Q: Let's take a small binder apart, one replacement at a time. The target is a Zf-HC2 domain-containing protein from the Terrabacteria group, and the sequence used may be only one domain of it.
Target sequence: MSCQEVVELLSAYLDGELDPFTLERVEAHLAGCDGCTMVLEEFRETIRLSGGLTVEQVDETQRRTLLEAFRNWRAGS
The binder is a 69-residue miniprotein.
Starting binder sequence: QNREELEEVAREIAVDIIERQLERLAEAAGGEGREVIEALIEFFKSMVESSAESAAEVPEALKEILALL

In silico complex, binder last:
């Protein structure tokens, strides 16, 4: 498998959605490829960060703050 | 060149990971909460487009937005 093919499968790999044949091939590639292993760890961190968000963090009070921040971001871009 | 293409693919997948998580949160929130999270998605994607060059920088864009809250 190519590095690009493996990277494209890593999100499904992390979600446990790969069939057993594909899973074995991906794991074999990761064992021999530091680049793809580093990308895998970057995806794990991304999932950890985004998976920690809760509905309470984005309630009505945060809506006004967020929209103001986005408006200021667009004006300064 | 091949490495640059790999980083671009990885970056787009990291964006998809975060967007899926935020869409899940929007469904759970419903109503006005959905609107807030949809704005967060727009802000996140705008910041990634302008500043993130690798998969590692994608979650940092989200962290910066959350720090403003």
């Amino acid at each position: 498998m190519s590095c690009q093919e493996v990277v494209e499968l890593l999100s499904a790999y992390l979600d446990g959605e790969l069939d057993p044949f594909t899973l074995e091939r991906v794991e074999a590639h990761l064992a021999g490829c530091d680049g793809c292993t580093m990308v895998l760890e970057e995806f794990r961190e991304t999932i950890r960060l985004s998976g920690g968000l809760t509905v309470e963090q984005v309630d009505e009070t945060q809506r006004r703050t967020l929209l103001e921040a986005f408006r200021n971001w667009r004006a300064g871009s | 060149q091949n490495r640059e293409e790999l980083e671009e693919v990885a970056r787009e997948i990291a964006v998809d990971i975060i967007e899926r998580q935020l869409e899940r949160l929007a469904e759970a929130a419903g109503g006005e909460g959905r609107e807030v999270i949809e704005a967060l998605i727009e802000f996140f994607k705008s910041m990634v487009e302008s500043s993130a060059e690798s998969a590692a920088e994608v979650p940092e864009a989200l962290k910066e937005i959350l720090a403003l809250l």
How does it sit?

A: It is three helices, modelled against a mostly helical target. Helix 1 runs past the target's C3, V7 and F43 and ends near L53 and V55. Helix 2 follows V58, R63, L66, F70 and W73. Helix 3 covers T46 and L49. Much of the contact is oily, with salt bridges from the binder's R20 to the target's D15 and from E35 to R63. All of these structures, and every verdict on binding below, come from computer prediction; nothing here has been measured at the bench.

Q: Start in helix 2, where the binder's F43 packs on the target's L66, A69, F70 and W73. Would it be possible for you to tell me how predicted binding shifts, if at all, with the F43M variant?

A: It shifts downward, so F43 stays. M43 still packs on F70 and W73 but loses L66 and A69. A likely reason is that a flexible, non-aromatic chain fills this oily, aromatic patch less well.

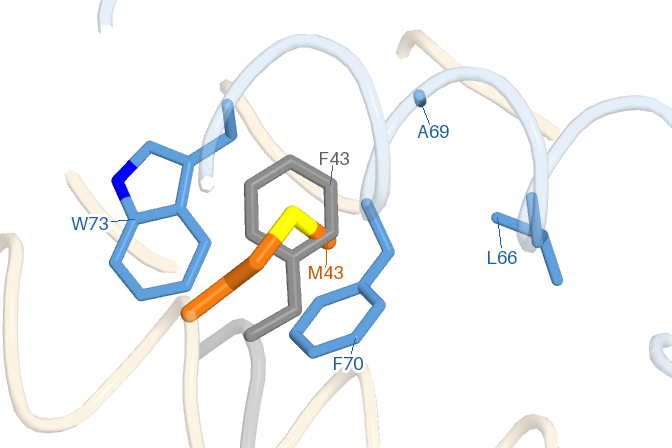
F43M, with the old side chain in gray, the new one in orange and the target's L66, A69, F70 and W73 in blue. Only one of the repeated predictions is pictured each time, with dashes for its possible hydrogen bonds; some don't hold up in repeat predictions, and the text doesn't count them.

Q: In helix 1, I13 packs on the target's V7, E8 and F43. Is predicted binding lost with I13T?

A: Yes, binding is expected to decline, and I13 is kept. T13 touches only F43. The shorter, more polar side chain probably gives up oily contact, most clearly with V7.

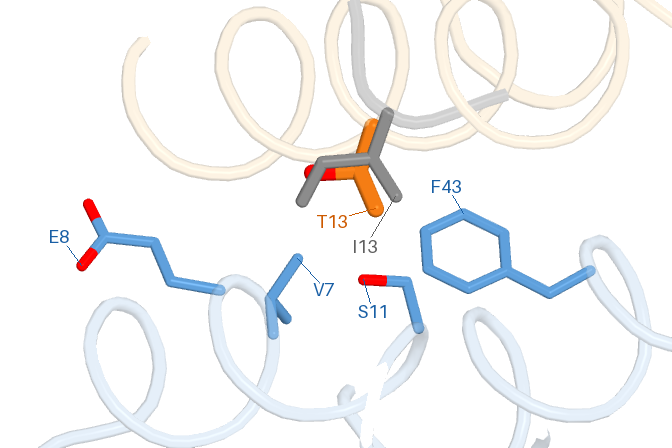
I13T beside the target's V7, E8, S11 and F43.

Q: I65, in helix 3, only grazes the target's L66. Is the I65E variant worth pursuing for binding?

A: No, it is predicted to bind much worse, and the working design is unchanged. The model no longer settles on a reliable arrangement, so there are no new contacts to read. Putting a charge where an oily side chain was may be the problem, though I65's slight contact with the target doesn't explain so large a drop.

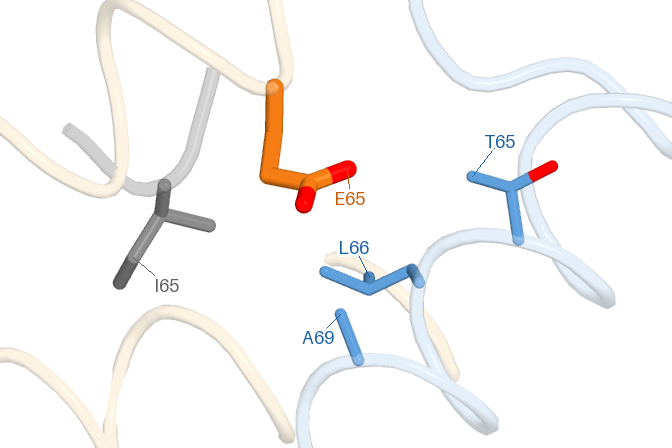
I65E, laid onto the earlier design's pose, near the target's T65, L66 and A69.

Q: Now two replacements together: I18D in helix 1, where I18 packs on the target's T46, and E42K in helix 2, where E42 packs on the target's F70. Is I18D+E42K a neutral change as far as predicted binding goes?

A: No, it's strongly detrimental in the predictions, and neither replacement is kept. Again the modelled complex is too uncertain to interpret. One swap adds a negative charge and the other reverses one, but the pair can't show which does the harm.

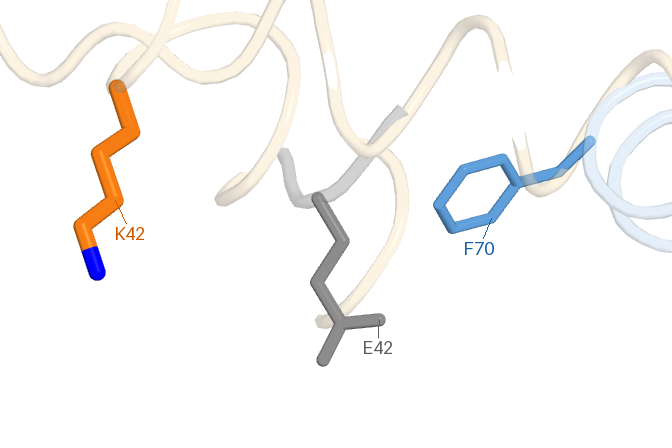
E42K, laid onto the earlier design's pose, near the target's F70.

Q: Near the end of helix 1, L25 packs on the target's L53, T54 and V55. How does predicted binding shift, if at all, with L25H?

A: It shifts downward, and L25 remains. The H25 side chain makes a hydrogen bond to the backbone of the target's L53, but the packing on all three residues goes. The bond presumably doesn't repay the lost oily contact.

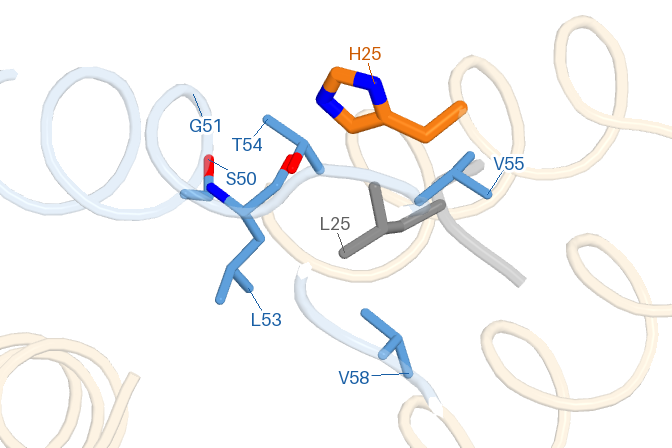
L25H near the target's S50, G51, L53, T54, V55 and V58.

Q: Another pair: I18A, at the helix 1 position that packs on T46, and S50R, at the end of helix 2, where S50 packs on the target's W73. Is predicted binding lost with I18A+S50R?

A: No, it's gained, and both replacements enter the working design. A18 now just brushes T46 and S50 of the target. R50 packs on W73 and S77, with hydrogen bonds to S77 and to the backbone of W73. The long, polar arginine plausibly helps by reaching more of the target, but the two changes were never separated, so the credit is shared.

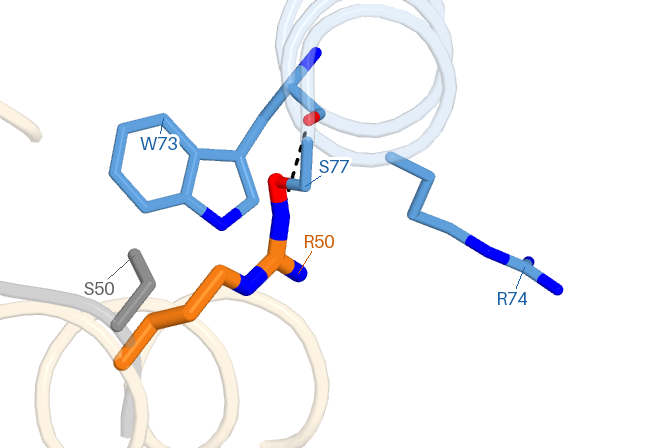
S50R beside the target's W73, R74 and S77.

Q: Early in helix 2, V36 packs on the target's V58 and R63. Is V36T worth pursuing for binding?

A: Yes, it is predicted to bind better, and T36 joins the working design. It keeps V58 and R63, adds contact with Q62, and its side chain hydrogen-bonds to the backbone of the target's D59. A small polar side chain seems to suit this partly polar stretch.

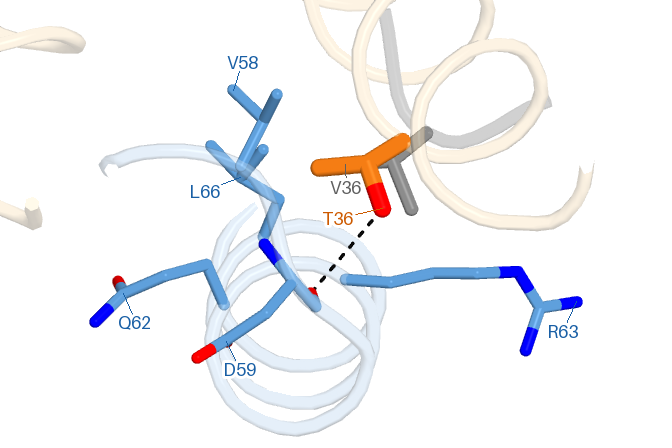
V36T near the target's V58, D59, Q62, R63 and L66.

Q: Back to helix 1 for A10L+R20K. A10 packs on the target's V39 and F43, while R20 hydrogen-bonds to S11 and forms a salt bridge with D15. Is this a neutral change for predicted binding?

A: No, it's detrimental, and by a wide margin, so both old residues stay. No dependable pose emerges. Lysine keeps arginine's positive charge, while leucine is much bulkier than alanine, so crowding at position 10 is a reasonable suspicion. This pair alone can't prove it.

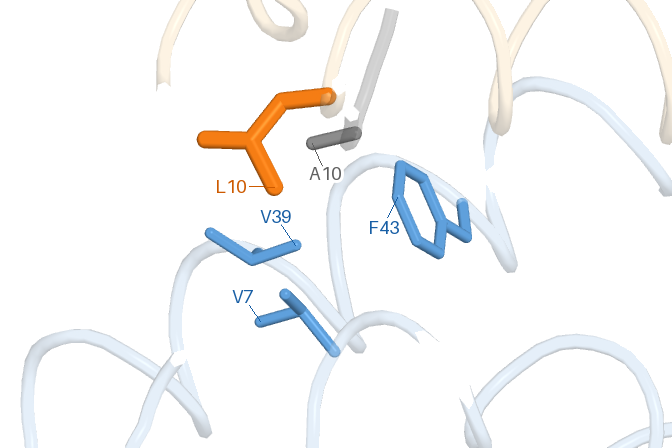
A10L near the target's V7, V39 and F43.

Q: M47, in helix 2, packs on the target's W73. How does predicted binding shift, if at all, with the M47T variant?

A: It shifts downward, so M47 is retained. T47 hardly reaches W73, and nearby S46 of the binder loses its packing on F70 and W73 as well. The shorter side chain likely offers the tryptophan too little surface.

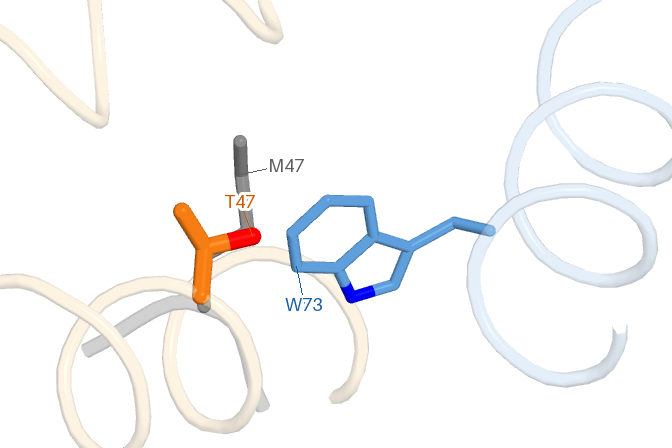
M47T beside the target's W73.

Q: I37, in helix 2, packs on the target's V58. Is predicted binding lost with I37D?

A: Yes, it declines sharply, and I37 stays. D37 gains a salt bridge with the target's R63 and packs on V55, yet V58 is no longer a partner, and the salt bridge between R20 and D15 disappears too. An acid is probably a poor substitute for an oily side chain here, even with an arginine in reach.

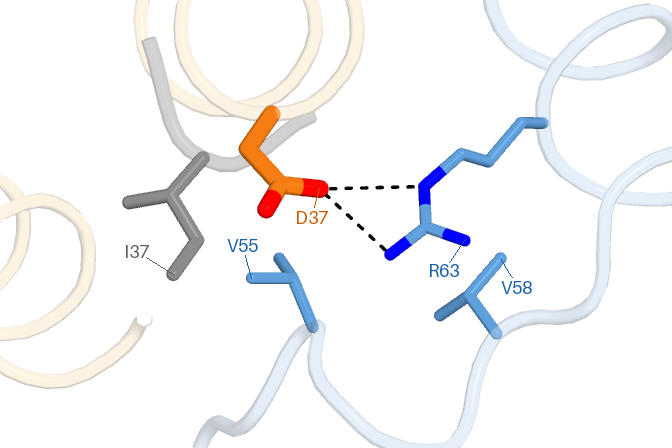
I37D near the target's V55, V58 and R63.

Q: What about a milder swap at the same place, with I37 still packing on V58? Is I37M worth pursuing for binding?

A: No, it is predicted to bind worse, and isoleucine remains. M37 packs on V58 just as I37 does. The only nearby loss is T36's contact with Q62, so the contacts don't really account for the result.

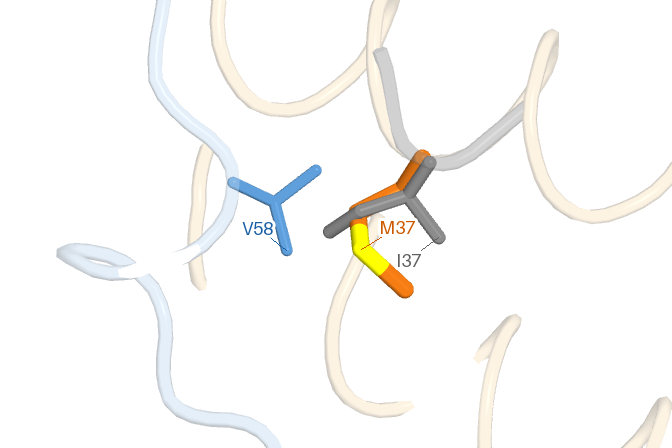
I37M beside the target's V58.

Q: In the middle of helix 1, I17 packs on the target's F43 and I47. Is I17G a neutral change as far as predicted binding goes?

A: No, it's badly detrimental, and I17 is kept. G17 barely meets F43 and loses I47. With no side chain, glycine leaves nothing to fill this oily spot, which is the likeliest reason.

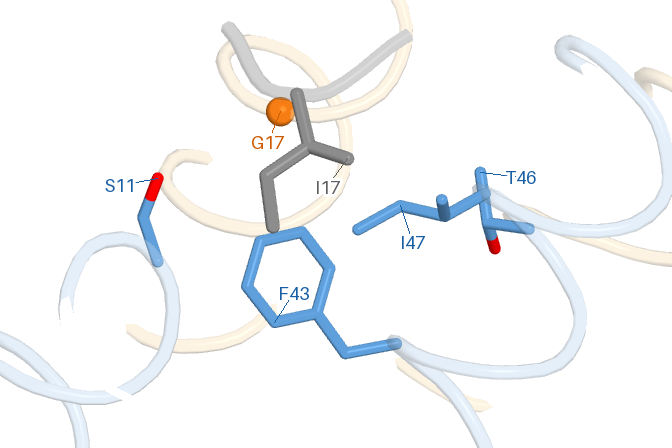
I17G near the target's S11, F43, T46 and I47.

Q: Next, A28M+L40A. A28, in helix 1, lightly touches the target's V55; L40, in helix 2, packs on the target's L66. How does predicted binding shift, if at all?

A: It shifts a long way downward, and neither replacement is carried forward. M28 still only skims V55, and A40 still packs on L66. Alanine offers less oily surface than leucine, which may matter, but the pair doesn't show which change is to blame.

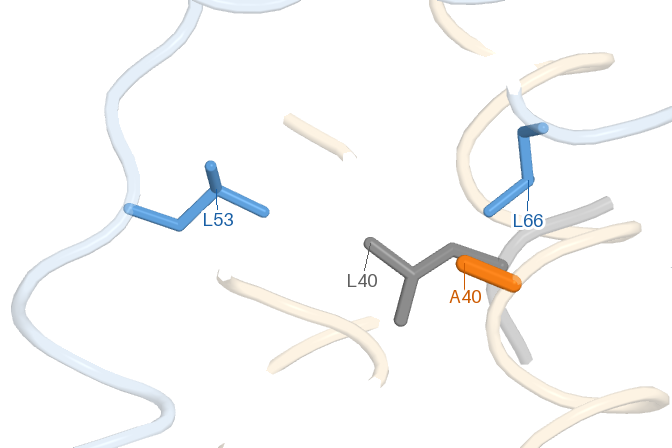
L40A near the target's L53 and L66.

Q: Near the end of helix 3, L68 makes light contact with the target's Q62, T65, L66 and A69. Is predicted binding lost with L68W?

A: Yes, binding is expected to decline, and L68 stays. W68 keeps only faint contact with Q62 and T65. The larger ring system gains no firm partner, perhaps because its bulk doesn't fit well here.

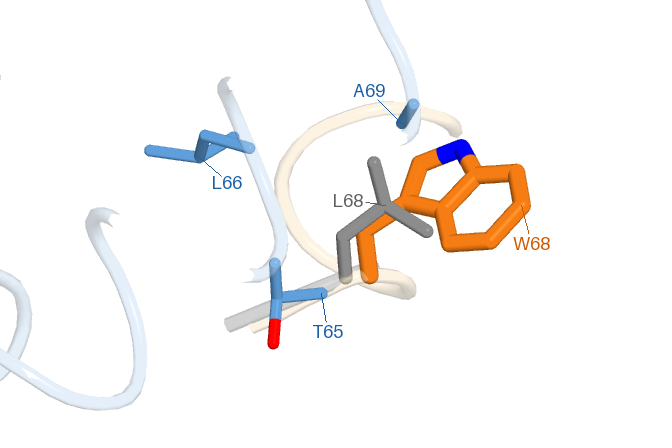
L68W near the target's T65, L66 and A69.

Q: Return to F43, which in the working design packs on the target's A69, F70 and W73. Is F43Y, which keeps the ring, worth pursuing for binding?

A: No, it is predicted to bind worse, so phenylalanine holds its place. Y43 still packs on F70 and W73 but not A69. The added hydroxyl is polar, and probably unwelcome in such an oily patch.

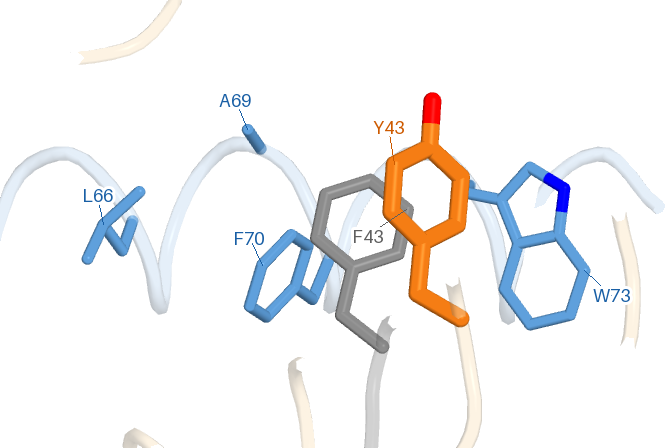
F43Y near the target's L66, A69, F70 and W73.

Q: Position 36 again. T36 packs on the target's V58, Q62 and R63, and its side chain hydrogen-bonds to the backbone of D59. Is T36N a neutral change for predicted binding?

A: No, it's beneficial, and N36 replaces T36 in the working design. The N36 side chain hydrogen-bonds to the backbone of V58 instead, and packs on V58, D59 and R63, while Q62 drops out. Asparagine's polar side chain appears to suit this stretch too.

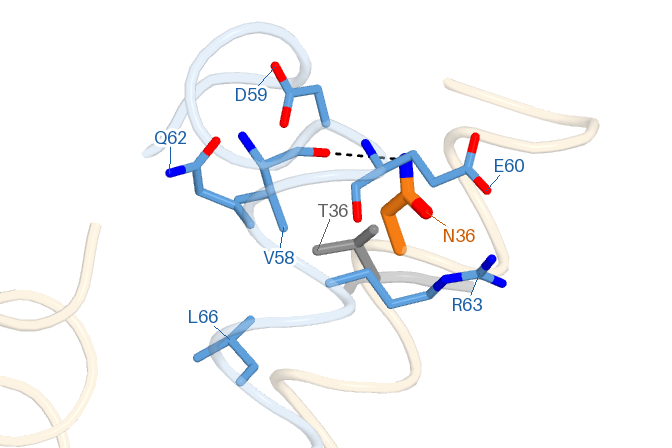
T36N near the target's V58, D59, E60, Q62, R63 and L66.

Q: At the start of helix 3, A55 packs on the target's E42. How does predicted binding shift, if at all, with A55S?

A: It shifts downward, and A55 stays. S55 forms a hydrogen bond to E42, which looks like a gain on paper. The contacts don't explain why the variant fares worse.

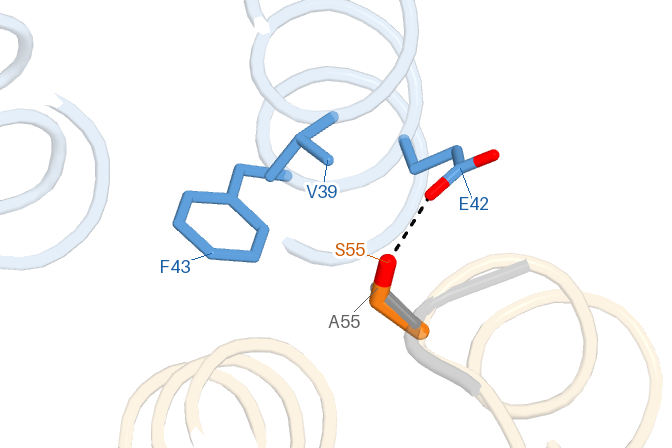
A55S near the target's V39, E42 and F43.

Q: E32, at the start of helix 2, has no steady contact with the target in the working design. Is predicted binding lost with E32S?

A: Yes, it declines, and E32 is kept. S32 has no steady contact either. A55 loses its packing on E42, some distance away, but nothing at position 32 itself gives a reason.

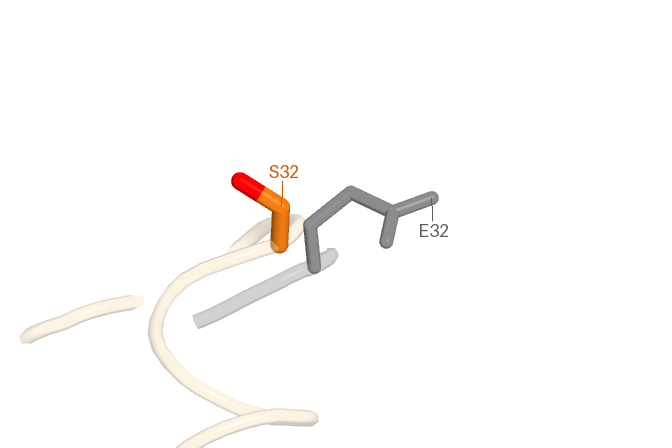
E32S, with no target residue close enough to be drawn.

Q: Finally, A10 once more, now packing on the target's V39. Is A10I on its own worth pursuing for binding?

A: No, it is predicted to bind far worse, so alanine stays. I10 actually touches more of the target: V7, V39 and F43. Since the extra contact doesn't help, the larger side chain is probably too big for a tight space, which also fits the poor showing of A10L+R20K.

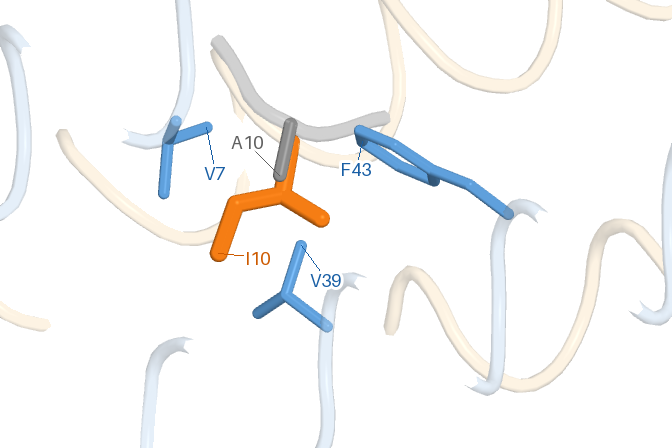
A10I near the target's V7, V39 and F43.

Q: So where does the working design end up?

A: It carries I18A, S50R and V36N, the last reached by way of threonine. It is the best of the set, predicted to bind far better than the starting design, with a confidently modelled interface.
Final binder sequence: QNREELEEVAREIAVDIAERQLERLAEAAGGEGRENIEALIEFFKSMVERSAESAAEVPEALKEILALL

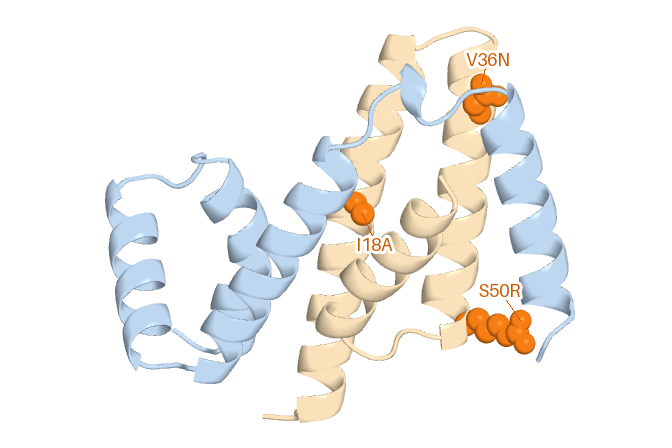
The whole final complex, with the target in pale blue, the binder in pale orange and the side chains that differ from the start, at positions 18, 36 and 50, as orange spheres.

Q: What does this target want from a binder?

A: The predictions favor an oily core with polar contacts at chosen places. In helix 1, positions 13, 17 and 25 call for sizeable oily side chains against the target's V7, F43, I47 and the L53 to V55 stretch; threonine, glycine and histidine respectively all fall short. Position 10 should stay small.

In helix 2, position 43 favors phenylalanine against A69, F70 and W73, since neither methionine nor tyrosine matches it. Position 47 favors methionine over threonine beside W73, and position 37 favors isoleucine over both aspartate and methionine near V58. Position 36 is the polar exception: threonine improves on valine, and asparagine on threonine, beside V58, D59 and R63. Arginine at 50 looks promising near W73 and S77, but it arrived with alanine at 18, so its own share is unknown.

What to avoid is acid in place of isoleucine at 37 or 65, extra bulk at 10, and trusting a new hydrogen bond or salt bridge to make up for lost oily packing. The existing residues at 32, 55 and 68 are also favored over the replacements tried, though the contacts at 32 and 55 don't say why. The paired changes A28M+L40A and I18D+E42K are best avoided as pairs, without blaming either member.